# Side-chain substitutions in a helical minibinder for a HepT-like protein

The starting design is an 81-residue minibinder that lays two helices against a HepT-like domain-containing protein from Methylobacterium.

Target sequence: MISSSHPAFAKLGPKLERAQRELDNLDRFLAQYDVFPPETINVWGRMTATAAAIHNVYNGIEDVLLSLAKDIDGSVPTGETSHQDLLDQMRAALVGLRPALLDDALYAALTELKGFRHRVRHRYGFDLDPTKTDESLARMRTTFPAIVEAVRHLERTVNAPDDGFA

Starting binder sequence: SDPENQRIIAQIKEQIYELMAKAMSIRDTAREAVEAMEEAAAAGDEEAYKEAKAKADELFDALVQTVRDIAPLFTQLHDHQ

Here is the predicted structure of the unmutated complex.
Amino acid sequence: MISSSHPAFAKLGPKLERAQRELDNLDRFLAQYDVFPPETINVWGRMTATAAAIHNVYNGIEDVLLSLAKDIDGSVPTGETSHQDLLDQMRAALVGLRPALLDDALYAALTELKGFRHRVRHRYGFDLDPTKTDESLARMRTTFPAIVEAVRHLERTVNAPDDGFA
Amino acid sequence: SDPENQRIIAQIKEQIYELMAKAMSIRDTAREAVEAMEEAAAAGDEEAYKEAKAKADELFDALVQTVRDIAPLFTQLHDHQ
């Protein structure tokens, strides 16, 4: 096939792979963190690594959304509400450009993960709630693969030769 | 198992220890910066608050990056065991 795909998608693979690597590395960390004896690191280390991984995966997702906003939409939100505006933008279908990237479930999940990332950063990583942290990790483990599939679906739709949305 | 493999494992473990110690040092310094933020806020000292917040933000970013650097070493450790 002649290379006629929209150029916006060529650079997303490395971004998604980097984010996937964050989750894979966290899985290895969680499986092996008790190898190291210091009592002071075990619980704190687990919680901090988990929060950092969620933070980094969310940033990777946001980088993907920003790249699509720039290269397909032609408009990147700025200002104090830009993080939520970006999610709102990706939830909307843009006539003549693309269908909605985020369905209601992905939008809600990303909104919750954004909130977790904000709380962790606001507290500078102190006083992490173990239950909420584990809930956010579980949410990220389901949300990230769904984002990957949403991006792949969008690519197929945008690159389809004028047959409408599937 | 393989003596060369055991040497690599020990080297990876040493790198993990070093980064964990660094992360704990950054955490302790970040606590001091957050305390300075809280003191400045209580005093209504906007310049001291902005300076302490900038330091706390920098230290938190460094903490996240240091913990991020540890994670792939656990993957390497798993691959050699």

The binder's first helix runs from target F36 past W44 to the target loop bearing Y124 and F126. On its second helix, F60 lies against target V120, R121 and Y124, V67 meets target T48 and A49, and F74 sits among target F29, Y33 and F36.

All structures and binding effects here are model predictions, and experiments might show otherwise. Each variant alters the incumbent, the best binder so far, and is compared with it.

## 1. Y to Q at position 17, L to E at position 77

With these substitutions, the predicted association with the target seems to hold. Binder Y17 rests on target F36 and P37, whereas Q17 meets target T40. Binder position 77 goes from grazing target Q32 to touching target F36. These sites apparently tolerate polar side chains, but the incumbent stays.

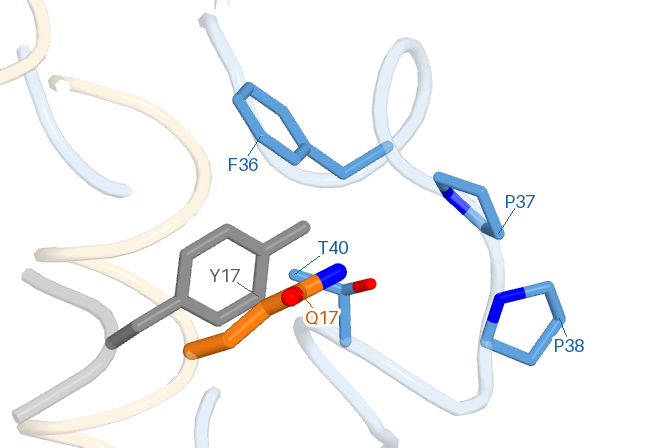
Y to Q at position 17 near target F36, P37 and T40, with the old side chain gray, the new one orange and target residues blue. The close-ups each come from a single predicted structure, whose polar contacts are dashed; the text follows the consensus of the predictions, so the two can differ.

## 2. R to L at position 27, P to L at position 72

With this pair, the modelled binder appears to bind less tightly. In the incumbent, R27 lies against target W44 and F126, and P72 brushes target N25. The variant cannot be placed reliably, so its contacts offer no explanation.

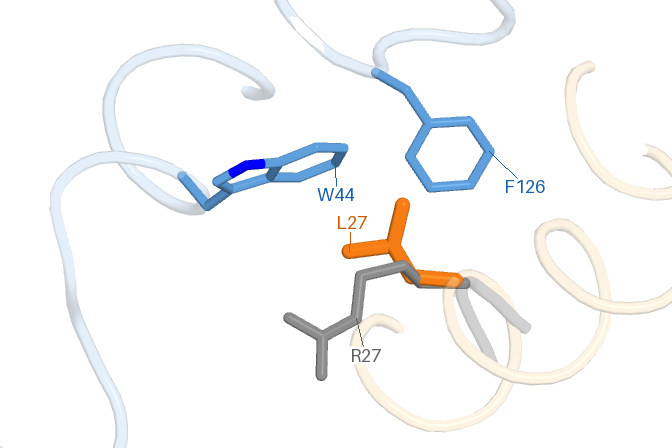
R to L at position 27, beside target W44 and F126.

## 3. V to Y at position 67, R to S at position 68

There is reason to expect that these substitutions make binding stronger. Binder Y67 keeps valine's contacts with target T48 and A49 and also reaches target W44 and G45. Binder position 68 trades a salt bridge with target E22 for a hydrogen bond to target N56. The ring plausibly covers the target helix better, although either change could be responsible. Both are carried forward.

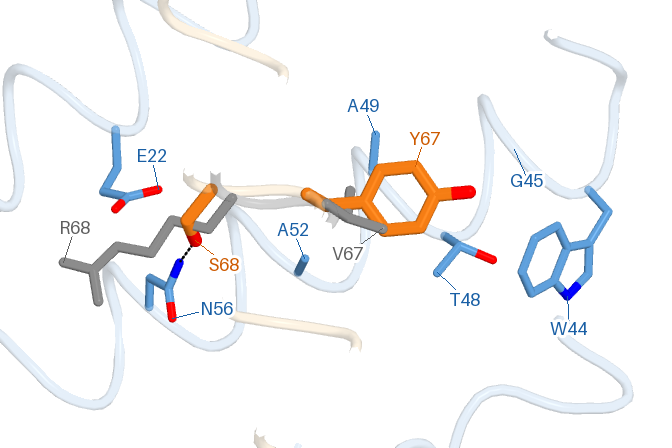
V to Y at position 67 and R to S at position 68, with target E22, W44, T48 and N56.

## 4. A to F at position 30, F to D at position 74

Here the predicted association seems to deteriorate sharply, and no dependable bound structure emerges. The incumbent's A30 touches target F126, while its F74 nestles among target F29, Y33, F36 and I41. Burying a charged aspartate there is probably costly, though the bulk added at position 30 may also matter.

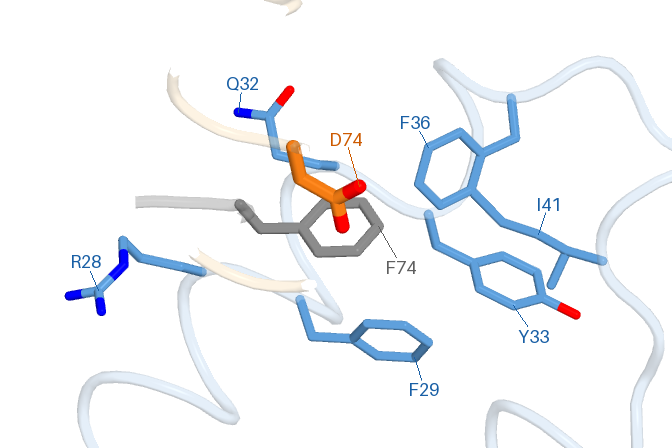
F to D at position 74, among target F29, Y33, F36 and I41.

## 5. D to A at position 57, F to I at position 60

With these changes, the modelled binder appears to bind far less tightly. The incumbent's D57 hydrogen-bonds to target Y124, and its F60 covers target V120, R121 and Y124. Alanine cannot form that bond, but the variant's placement is too uncertain to reveal a cause.

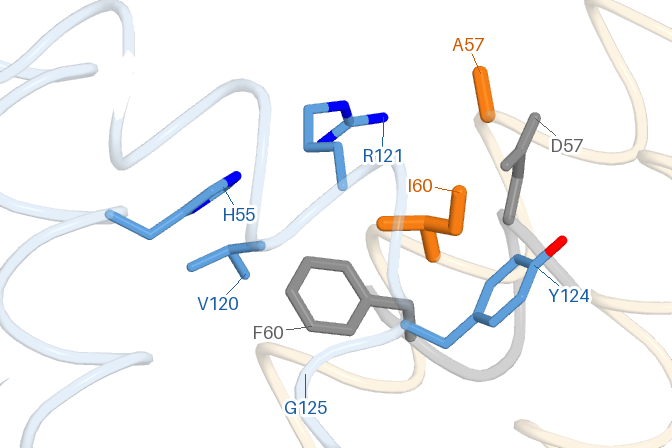
D to A at position 57 and F to I at position 60, near target V120, R121 and Y124.

## 6. A to L at position 30, V to I at position 64

This pair can be expected to strengthen binding. Binder L30 reaches target Y124 as well as F126, while binder I64 keeps target A52 and loses H55. Elsewhere, binder D57 gains a salt bridge with target R121, and binder H78 loses a hydrogen bond to target R28. Fuller nonpolar packing may explain the benefit, and both substitutions enter the incumbent.

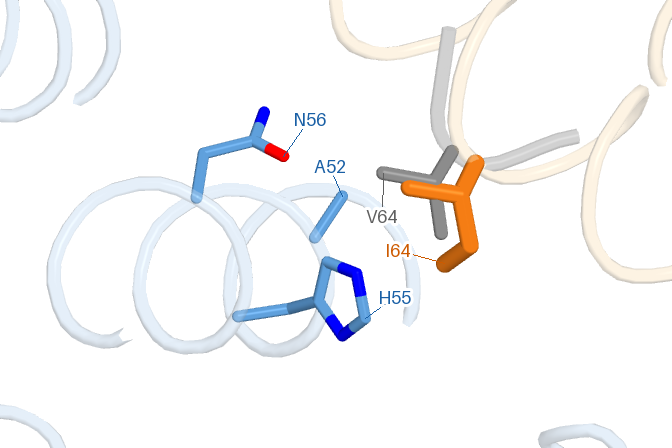
V to I at position 64, beside target A52, H55 and N56.

## 7. Y to F at position 67

With this substitution, the computed association seems to improve greatly. Binder F67 retains target G45, T48 and A49 and regains target W44, which Y67 no longer touches in the incumbent. Only a hydroxyl is removed, suggesting that this patch prefers a ring with no polar group to strip of water. The variant becomes the incumbent.

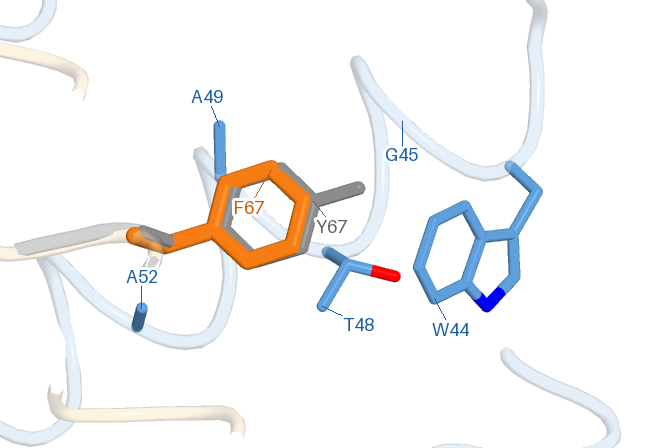
Y to F at position 67, against target W44, G45, T48 and A49.

## 8. F to L at position 60

With leucine here, the modelled binder appears to bind about as tightly. Binder L60 keeps target R121 and Y124 but loses V120, and the salt bridge from binder D57 to target R121 disappears. Neither ring nor bridge seems essential. The incumbent retains F60.

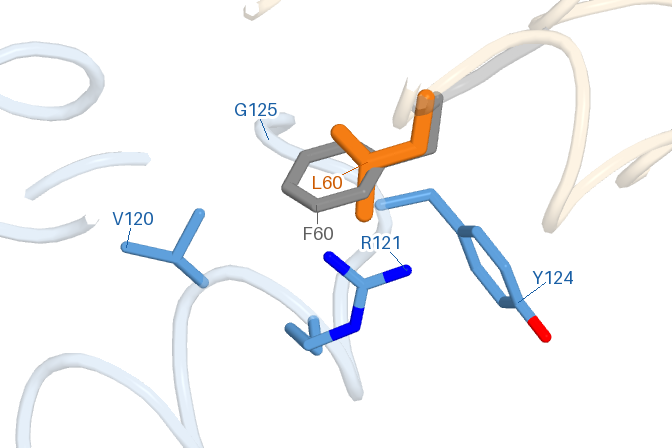
F to L at position 60, with target V120, R121 and Y124.

## 9. R to W at position 27

There is reason to expect that tryptophan makes binding much weaker. Like arginine, it touches target W44 and F126, but binder Y17, M20 and L63 lose their respective contacts with target P37, T40 and W44. The rigid ring may displace neighboring packing that flexible arginine accommodates.

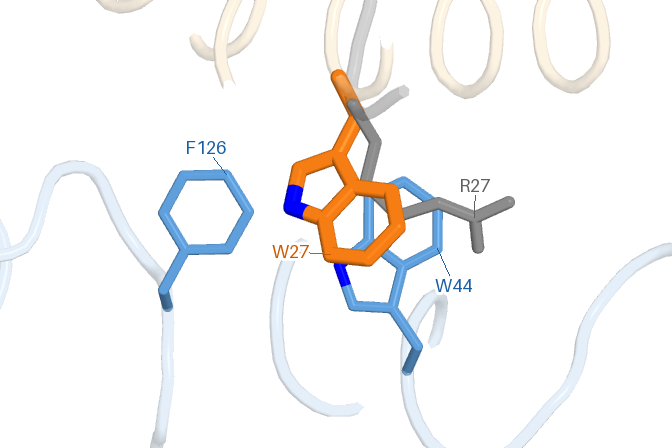
R to W at position 27, beside target W44 and F126.

## 10. A to H at position 71

With histidine, the predicted association seems to hold. Binder A71 touches only target N25, whereas H71 adds target F29, A49 and A53 and hydrogen-bonds to the backbone of target A49. The cost of burying a polar ring may offset these contacts. A71 stays.

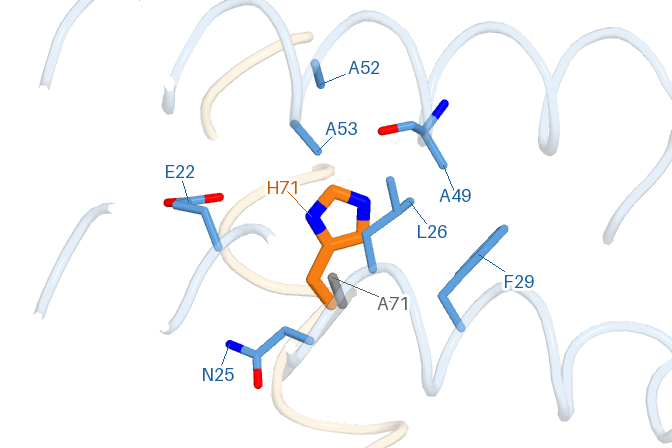
A to H at position 71, near target N25, F29, A49 and A53.

## 11. A to V at position 23, D to Q at position 57

With this pair, the modelled binder appears to bind much less tightly. Binder V23 presses closer to target W44 than alanine does. Binder Q57 loses both the salt bridge to target R121 and the hydrogen bond to target Y124. Since variant 8 tolerates losing the bridge, the missing hydrogen bond or crowding at position 23 is the likelier cause.

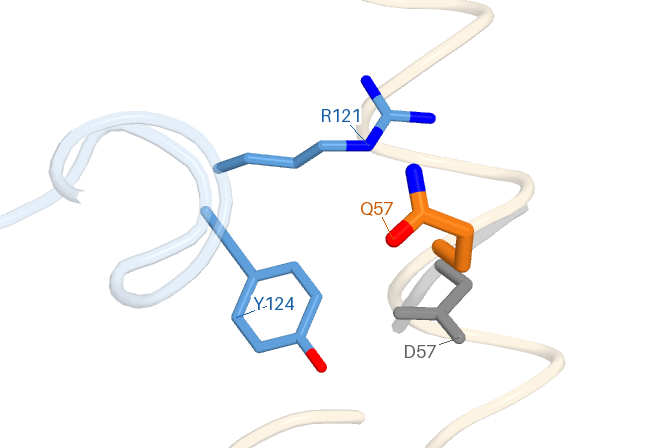
D to Q at position 57, with target R121 and Y124.

## 12. F to I at position 60, I to S at position 64

These substitutions are expected to make binding far weaker. Binder I60 keeps target Y124 but loses V120 and R121, and binder D57 loses its salt bridge. Binder S64 only skims target A52, where isoleucine sits snugly. Thinner packing at neighboring sites is a plausible explanation.

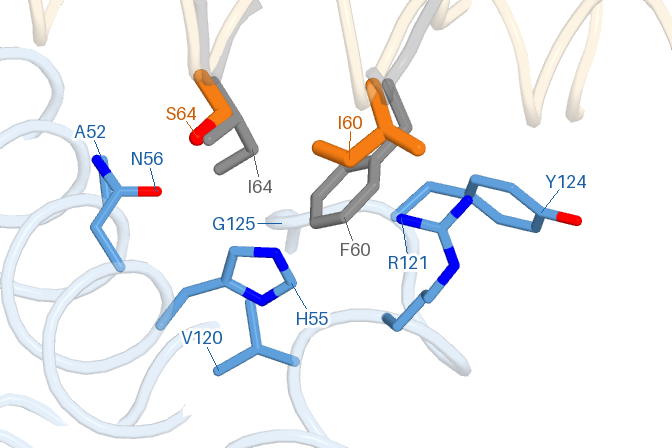
F to I at position 60 and I to S at position 64, near target A52, H55, R121 and Y124.

## 13. A to M at position 71

With methionine, the computed association seems essentially unchanged. The side chain extends beyond alanine's contact, target N25, to target L26, F29, A49 and A53. A nonpolar residue thus fares like histidine, suggesting that filling this space earns little regardless of polarity. A71 again stays.

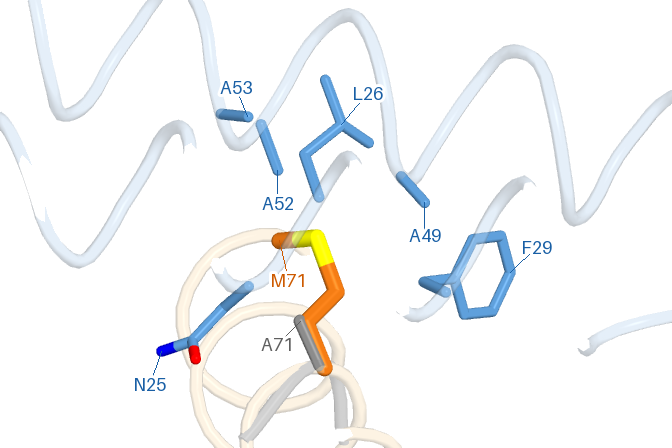
A to M at position 71, among target N25, L26, F29, A49 and A53.

## 14. F to I at position 60, H to T at position 78

With these changes, the modelled binder appears to bind about as tightly, and the incumbent stands. Binder I60 again keeps only target Y124, and binder D57 loses its bridge. Binder T78 preserves the contact with target R28 and adds a hydrogen bond to target Q32. Unless threonine compensates for it, I60 is tolerated, which points to binder A57 and S64 as the liabilities in variants 5 and 12.

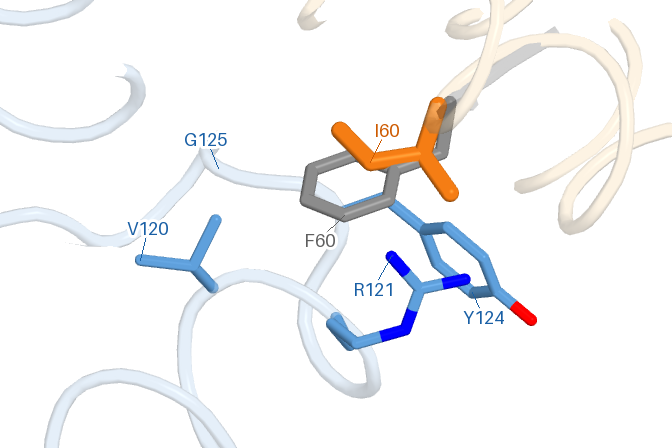
F to I at position 60, with target V120, R121 and Y124.

## 15. A to I at position 23, F to E at position 60

There is reason to expect much weaker binding with this pair. Binder E60 loses target V120 and takes over from binder D57 in the salt bridge with target R121. Binder I23 contacts target W44, which alanine only grazes, while binder F67 loses its contact with that ring. Either charge at position 60 or crowding at position 23 could be responsible.

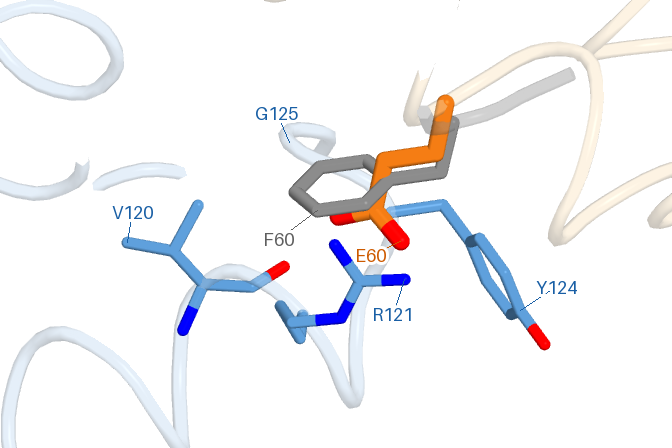
F to E at position 60, beside target V120, R121 and Y124.

## What the target wants from a binder

Variant 7 is the best overall, with a confidently modelled interface and predicted binding far stronger than the start's. It carries L30, I64, F67 and S68.

Final binder sequence: SDPENQRIIAQIKEQIYELMAKAMSIRDTLREAVEAMEEAAAAGDEEAYKEAKAKADELFDALIQTFSDIAPLFTQLHDHQ

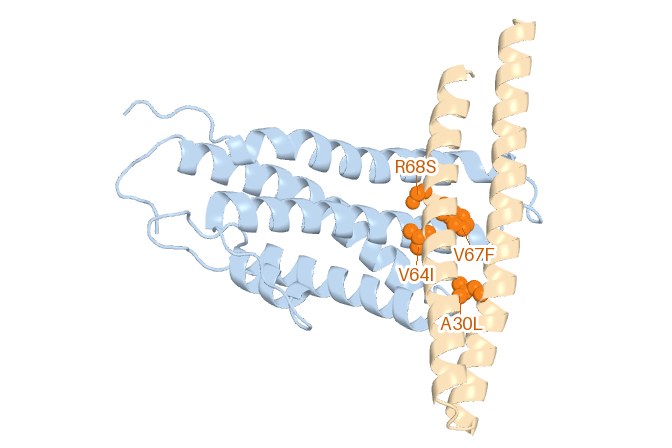
The final complex, with the target pale blue, the binder pale orange and side chains that differ from the start as orange spheres.

The predictions most clearly favor phenylalanine at binder position 67, against target W44, G45, T48 and A49. They also favor flexible R27 over tryptophan beside target W44 and F126. Paired substitutions give less direct support to aromatic F74 in the target's aromatic cluster, nonpolar L30 and I64 on the binder, and hydrogen bonds from binder D57 and S68 to target Y124 and N56, respectively.

Binder position 60 appears to accept aromatic or aliphatic side chains, and enlarging position 71 brings no clear gain. Judging from the pairs, the predictions discourage branched residues at binder position 23, serine at 64, and negative charge at 60 or 74.